The target is a lymphocyte antigen 6D-like protein from Cyprininae, and the sequence used may be just one domain of it: MDLQISLFLLFVLFTAGHSFSCYECVSMTGSCSDQKVKTCPSGFSKCTSLTTVTQVGGINQKIKDCTPDCVNGSMNLGIVGTTSVCCNTDLCNVKDAPGIV

The starting binder is a nanobody (VHH): QVQLQESGGGLVQAGESLRLSCAASGGTFSINSMGWFRQAPGKEREFVASIRWRTGKTYAMDFVKGRFTISRDNSKNTLYLQMNSLKPEDTAVYYCAANFLLVGGMTEYAYHYWGQGTQVTVSS

Modelled complex:
Amino acid sequence: MDLQISLFLLFVLFTAGHSFSCYECVSMTGSCSDQKVKTCPSGFSKCTSLTTVTQVGGINQKIKDCTPDCVNGSMNLGIVGTTSVCCNTDLCNVKDAPGIV
Amino acid sequence: QVQLQESGGGLVQAGESLRLSCAASGGTFSINSMGWFRQAPGKEREFVASIRWRTGKTYAMDFVKGRFTISRDNSKNTLYLQMNSLKPEDTAVYYCAANFLLVGGMTEYAYHYWGQGTQVTVSS
């Protein structure tokens, strides 16, 4: 591909793709190895990685997505524990949030 | 366990308004976020708007900004969606959803409690 054409395509992609992206994953088995890139809607300027586990069901849920609002933290609701990890740079949610029980 | 019950759907003409309500009951102190999703015939359920329950901070998709307003009444444990300037493309079943996580988001899988949905039909 000609350099001028490649630079033009990069410029067009940069201006048209002036958007924020995150990894997307929904897994009920605990693996996000096949996570995908998602372009975030306007106002969704953070990425999240969420892990939810249960003591009794063996459920290990992983969710990654764009979010407008996210706070780092963990909650334990008895038999269910959840951890959220937040970040605000492009594709920053590559790592899974740790599980707690 | 939290239960959610939507109401206020119906048939309206384009340009008119509807107000949806979602009453929450049960252990509502565990709710961190609530939101509205919608599902048009033949399409996937899509995020519309959400509110952080404690702070009242709201988020809405661009396709409804300026037209839909999400709000809450903490004293009644009720979520609202005021829908103005309705268009035929807003026709869908609208679902109320809630979670106990610190995450608001677009994915339906981040929400743990769901209502049964209320039909909104907008005729041209």

Numbering runs sequentially along each chain, with no antibody scheme. All structures and binding outcomes here are computed predictions, with no experiments behind them.

The nanobody sits on the target mainly through CDR3. Its F100, L101 and V103 lie against target L77, L50, T82 and T48, while G104, M106 and T107 make backbone hydrogen bonds along target D65 to D69. Binder Y109 meets target V26. From CDR2, R52 forms a salt bridge with target D69 and Y59 covers target P68 and D69, while framework M61 rests on target P41. Every trial edits the binder and is compared with the parent, the best design so far.

Q: Trial 1 makes R52→Y/Y59→L/G105→A. R52 pairs with target D69, Y59 covers P68 and D69, and G105 grazes C66 and T67. What happens?

A: Predicted binding is greatly reduced, and the variant cannot be placed reliably on the target. Removing the charge that faces D69 is a plausible cause, though these edits cannot be separated.

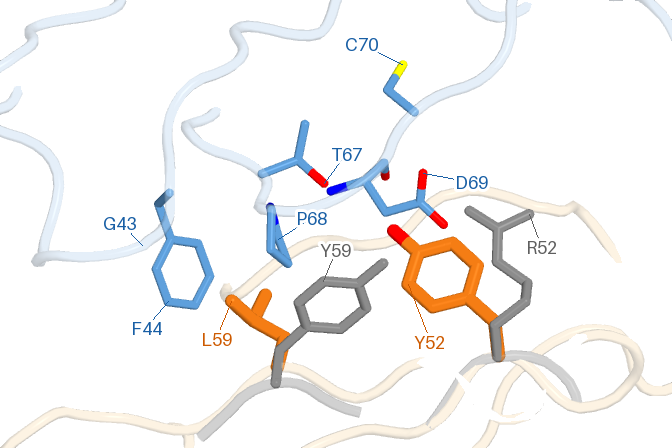
Y59→L and R52→Y, laid onto the parent's pose near target F44, P68 and D69, with old side chains gray, new ones orange and target residues blue. Here and below, any dashes link polar atoms that lie close in one sampled model; the text follows the consensus of the predictions, so the two can differ.

Q: Trial 2 makes F100→L/M106→R/T107→V in CDR3. F100 touches target L77, M106 lies against K38, P41 and F44, and both M106 and T107 hydrogen-bond to D65. How does it fare?

A: Predicted binding is reduced. No dependable pose emerges, so there are no new contacts to explain the loss.

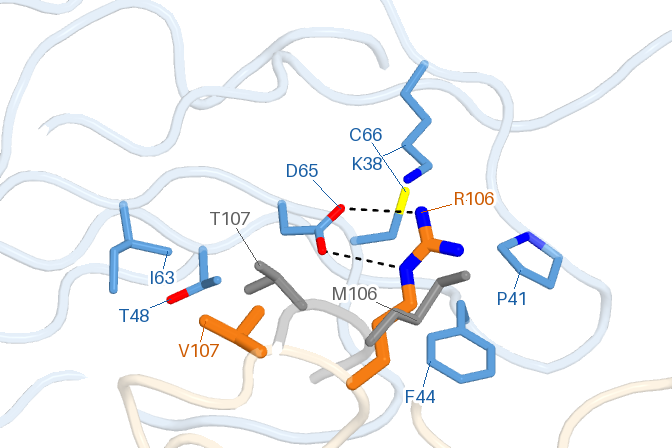
M106→R and T107→V near target K38, F44, I63 and D65.

Q: Trial 3 makes F100→S/L101→D, putting polar residues where the binder touches target L77, L50 and T82. What follows?

A: Predicted binding is essentially unchanged, and the parent stays. S100 and D101 only brush the target, but binder V103 gains contact with target L50, T67 and C70, which may compensate.

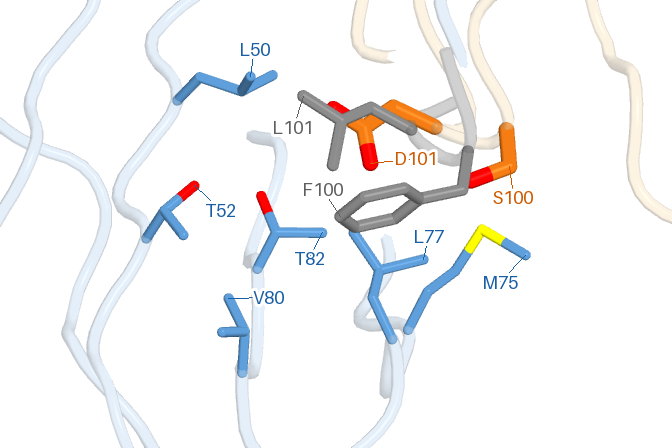
L101→D and F100→S near target L50, M75, L77 and T82.

Q: Trial 4 makes R52→V/Y59→I, replacing the CDR2 residues that meet target P68 and D69. What is the result?

A: The pair reduces predicted binding and leaves the pose uncertain. Neither branched hydrocarbon can pair with an aspartate, which probably matters beside D69.

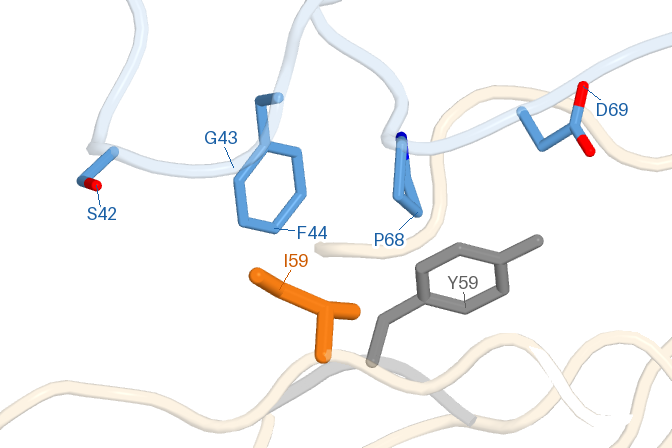
Y59→I near target F44, P68 and D69.

Q: Trial 5 makes R52→Y/Y109→W. R52 bridges to target D69, and CDR3's Y109 rests on V26. Which way does it go?

A: Again predicted binding is reduced, with no reliable placement. Every replacement of R52 has accompanied a loss, suggesting that its charge matters, although it is never edited alone.

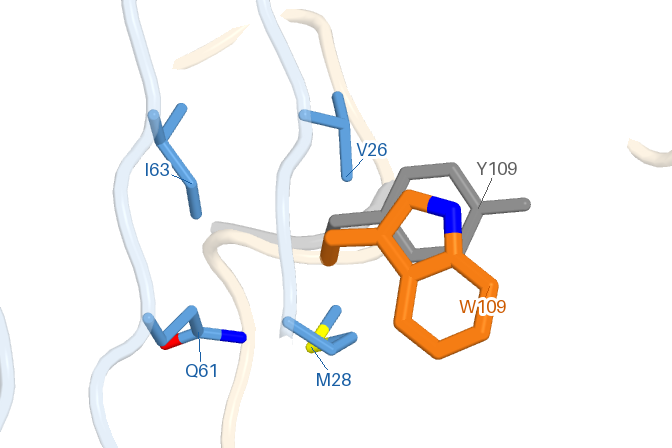
Y109→W near target V26, M28, Q61 and I63.

Q: Trial 6 makes Y59→S/G105→D. Y59 covers target P68 and D69, and G105 skims C66 and T67. What changes?

A: Predicted binding is reduced, and the model finds no convincing arrangement. Serine gives up the ring, and aspartate adds negative charge near an already acidic stretch of the target. Either could hurt.

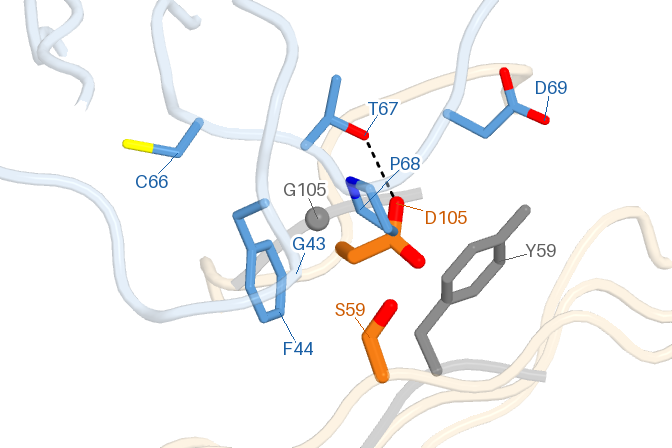
Y59→S and G105→D near target C66, T67, P68 and D69.

Q: Trial 7 makes G104→V/G105→M. G104 makes backbone hydrogen bonds with target T67 and D69, while G105 hardly reaches C66 and T67. What happens?

A: Predicted binding is greatly improved, and this design becomes the parent. V104 keeps those bonds and adds contact with target P68 and D69, while M105 reaches T48 and I63. Binder Y109 gains a backbone hydrogen bond to target Q61, though T107 loses its bond to D65. The new side chains probably cover surface that glycine left bare, and may also stiffen the loop.

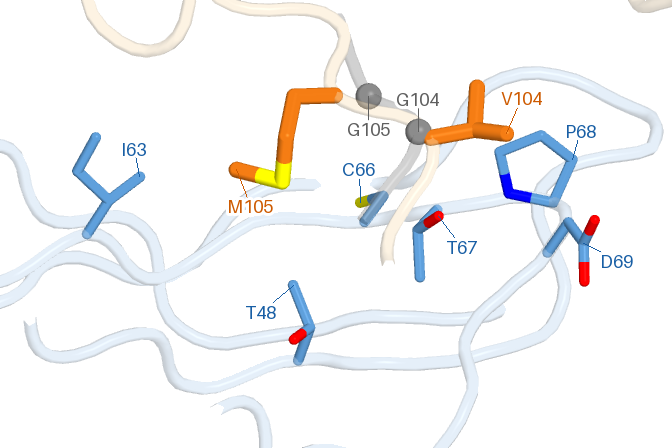
G104→V and G105→M near target T48, I63, P68 and D69.

Q: Trial 8 makes N32→G/Y59→F/L101→V. CDR1's N32 grazes target M75, Y59 now hydrogen-bonds to D69, and L101 touches L50 and T82. How does it compare?

A: These edits reduce predicted binding. G32 loses touch with the target, and V101 keeps its partners. F59 meets target F44 and P68 but has no hydroxyl for D69. That may be the cost, even though binder K57 gains a salt bridge to the same aspartate.

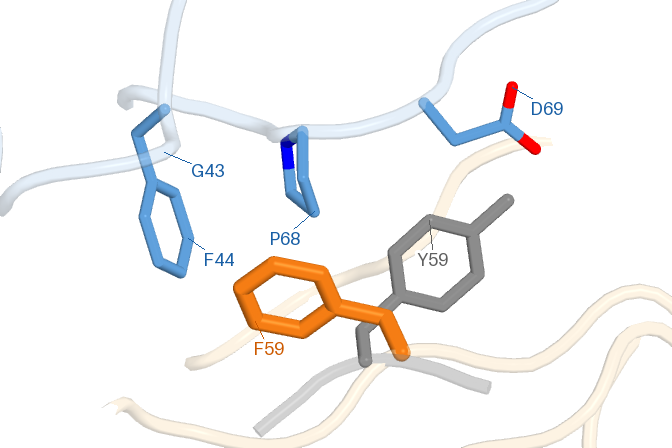
Y59→F near target F44, P68 and D69.

Q: Trial 9 makes N99→D/M106→R in CDR3. N99 has no lasting target contact, and M106 lies against target P41 and F44. What results?

A: Predicted binding is improved, and both edits carry forward. D99 stays clear of the target, while R106 keeps P41 and F44 and adds a salt bridge with target D65. Arginine seems to suit a site offering both nonpolar surface and an acid. It also appeared in the loss of trial 2, so its companions or the parent evidently matter.

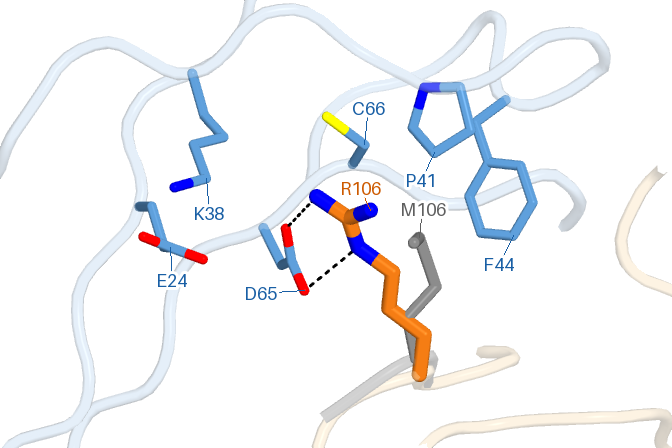
M106→R near target P41, F44 and D65.

Q: Trial 10 makes S33→N/T107→S/H112→N. CDR1's S33 is off the interface, while in CDR3, T107 touches target I63 and H112 grazes T52. What is the effect?

A: The combination improves predicted binding and becomes the parent. Neither asparagine holds a target contact, and S107 only brushes V26, I63 and D65. The contacts do not explain the gain.

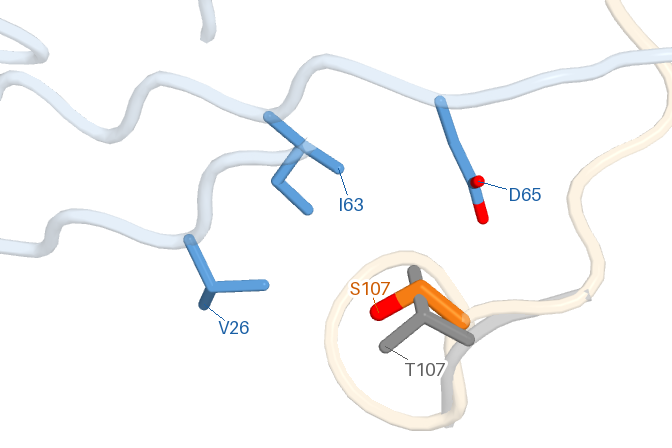
T107→S near target V26, I63 and D65.

Q: Trial 11 makes V103→Y/R106→G. V103 sits among target T48, T67, C70 and S84, and R106 bridges to D65. How does it fare?

A: Predicted binding is sharply reduced. Y103 trades T48 and T67 for L50, G106 cannot form the salt bridge, and binder L102 loses its backbone bond with target V71. A bulky ring may displace the loop just as it loses an anchor.

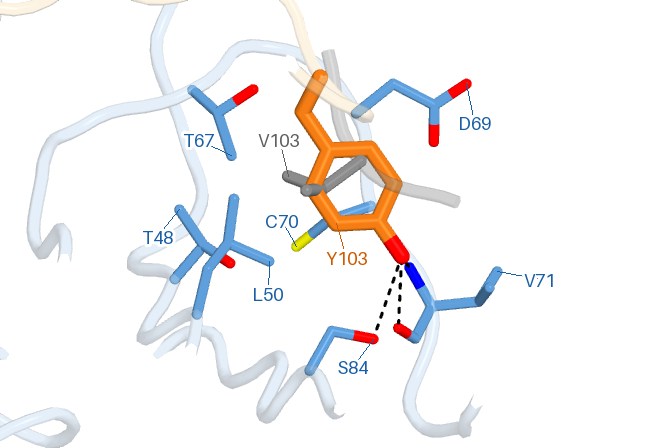
V103→Y near target T48, L50, C70 and S84.

Q: Trial 12 makes N32→V/Y59→R/L102→I. N32 skims target M75, Y59 bonds to D69, and CDR3's L102 lies along V71, G73 and M75. What follows?

A: Here predicted binding is greatly reduced. V32 has no stable contact, R59 touches only target P68, and I102 keeps only V71, including its backbone bond. Positive charge at 59 apparently does not guarantee pairing with D69, and isoleucine may fit less well than leucine.

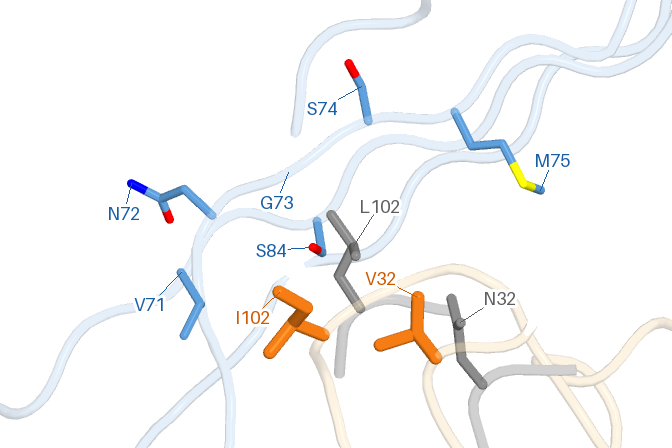
L102→I and N32→V near target V71, G73 and M75.

Q: Trial 13 makes Y59→E/F100→Y. Y59 meets target P68 and D69, and F100 touches L77 and T82. What happens?

A: Predicted binding is reduced by a wide margin. Y100 keeps its partners, but E59 leaves D69 for F44 and P68, and binder M61 loses target P41 and F44. Repulsion between E59 and target D69 is a reasonable suspect.

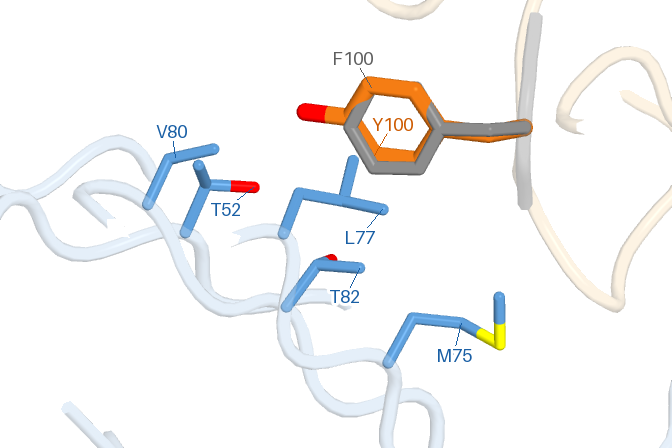
F100→Y near target L77, V80 and T82.

Q: Trial 14 makes Y59→K/S107→I. Y59 contacts target P68 and D69, while S107 lightly touches V26, I63 and D65. What is the outcome?

A: Predicted binding is heavily reduced, with no trustworthy pose. No substitute for Y59 has appeared in a design that matches its parent, suggesting that both ring and hydroxyl count. Isoleucine may also crowd position 107.

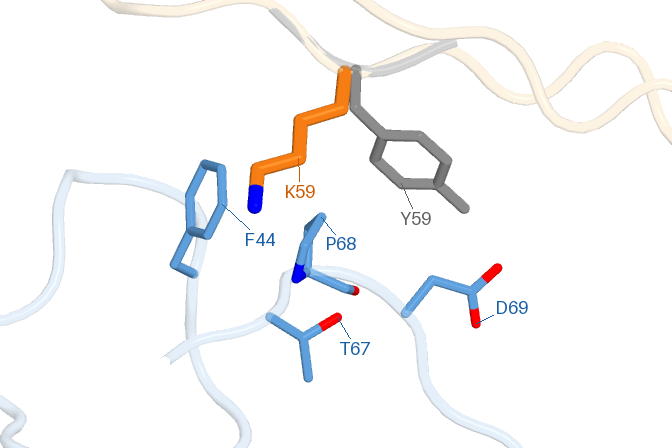
Y59→K, laid onto the parent's pose near target F44, P68 and D69.

Q: Trial 15 makes L102→F/V103→Y. L102 follows target V71, G73 and M75, and V103 nestles among T48, T67, C70 and S84. What do the rings do?

A: Together they greatly reduce predicted binding. F102 retains only M75 and loses the backbone bond with V71, while Y103 again shifts toward target L50. This stretch probably lies too close to the target to accommodate them.

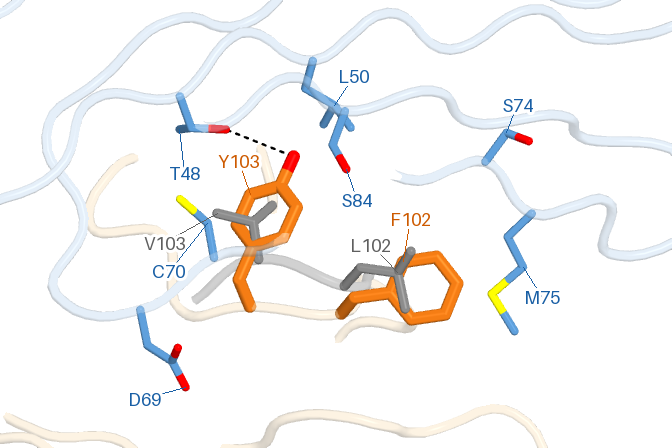
V103→Y and L102→F near target L50, C70, M75 and S84.

Q: Trial 16 makes F100→V/V103→Q. F100 touches target L77 and T82, and V103 meets T48, T67, C70 and S84. How does it compare?

A: Predicted binding is reduced. V100 keeps only L77. Q103 hydrogen-bonds to T48 and S84 but loses T67, and binder V104 no longer lies against target D69. The new bonds may not repay the loss of valine's compact fit.

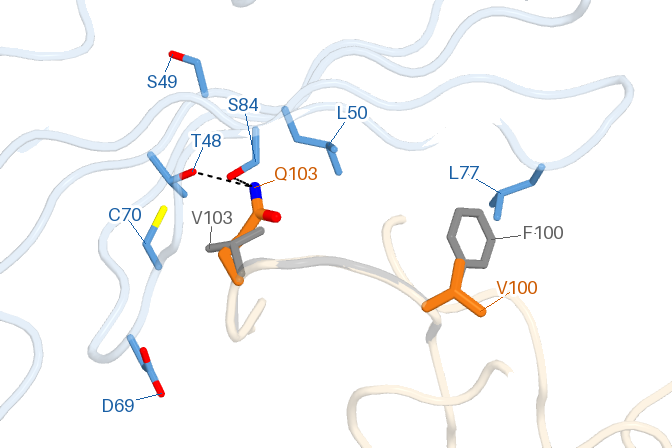
V103→Q and F100→V near target T48, C70, L77 and S84.

Q: Trial 17 makes T58→S/V104→L/R106→S. CDR2's T58 is off the interface, V104 touches target P68 and D69, and R106 spans P41, F44 and D65. What changes?

A: The edits reduce predicted binding. S58 remains out of contact. L104 keeps its backbone bonds but fits less closely against D69, and binder Y59 loses its bond to that residue. S106 gives up P41 and offers D65 a hydrogen bond in place of a salt bridge. Both acidic sites seem less well served.

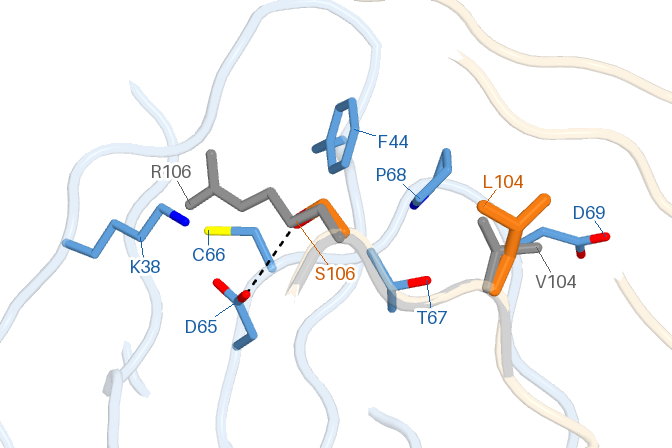
R106→S and V104→L near target F44, D65, P68 and D69.

Q: Trial 18 makes S30→I/T55→A/F100→I. CDR1's S30 touches target L77, CDR2's T55 has no persistent contact, and F100 meets L77 and T82. What results?

A: Predicted binding is about the same, so the parent is kept. I30 just reaches L77, A55 stays clear, and I100 keeps L77 alone. As in trial 3, the ring at 100 appears dispensable.

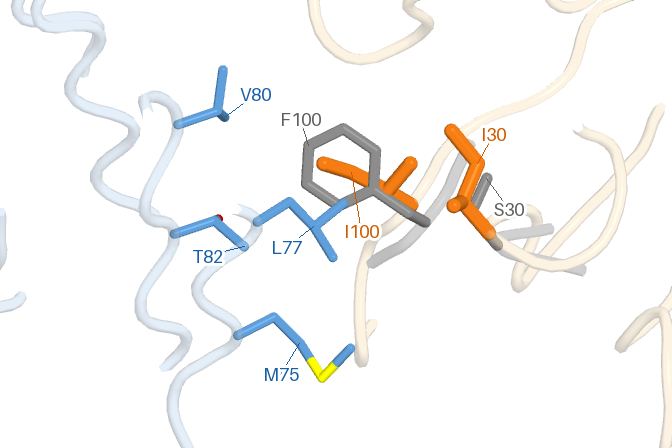
F100→I and S30→I near target L77, V80 and T82.

Q: Trial 19 makes S30→G/R106→H. S30 rests on target L77, and R106 covers P41 and F44 while pairing with D65. What happens?

A: Predicted binding is reduced. G30 loses its contact. H106 keeps arginine's neighbours and hydrogen-bonds to target K38 and D65, but forms no salt bridge. A mostly neutral histidine is probably a poorer partner for D65.

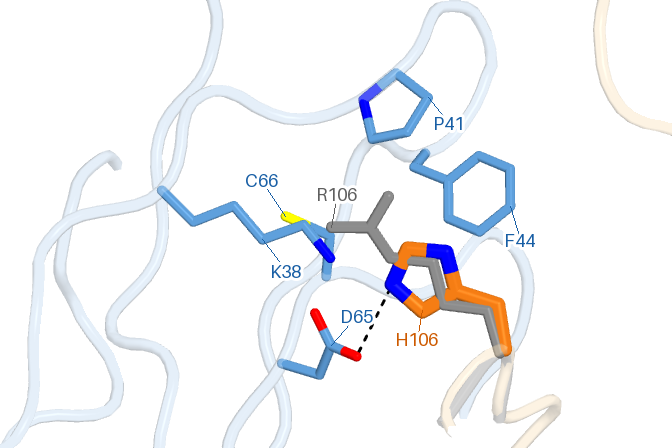
R106→H near target K38, P41, F44 and D65.

The best design overall comes from trial 10 and carries S33→N/N99→D/G104→V/G105→M/M106→R/T107→S/H112→N. Its predicted binding is greatly improved over the start, and its interface is modelled with confidence.

Its sequence is: QVQLQESGGGLVQAGESLRLSCAASGGTFSINNMGWFRQAPGKEREFVASIRWRTGKTYAMDFVKGRFTISRDNSKNTLYLQMNSLKPEDTAVYYCAADFLLVVMRSEYAYNYWGQGTQVTVSS

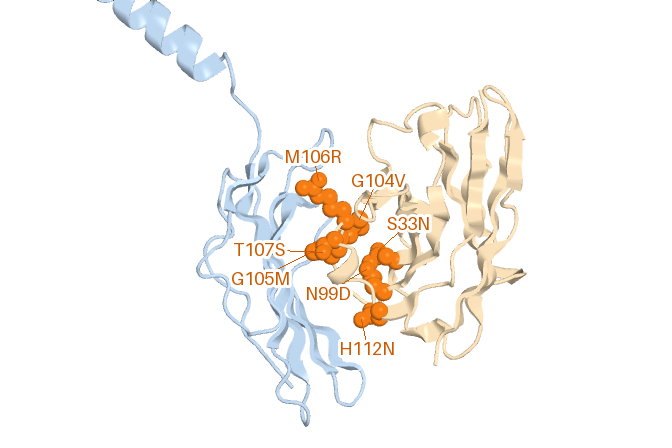
The final complex, with the target pale blue, the binder pale orange and side chains that differ from the start as orange spheres.

The predictions favor a CDR3 that makes backbone hydrogen bonds with target T67, D69 and V71 and covers the nearby surface with modest nonpolar side chains. That means leucine at binder 102 along target V71 to M75, valine at 103 among T48, C70 and S84, valine at 104 against P68, and methionine at 105 reaching T48 and I63. They also favor partners for the target's aspartates: binder R106 for D65, and R52 with Y59 for D69. Binder position 100, facing target L77, looks more tolerant.

Changes to avoid, by these predictions, are rings at binder 102 and 103, glutamine at 103, branched hydrophobic residues at 107, and replacing R52, Y59 or R106. Because every trial combines edits, these single-position preferences remain inferences.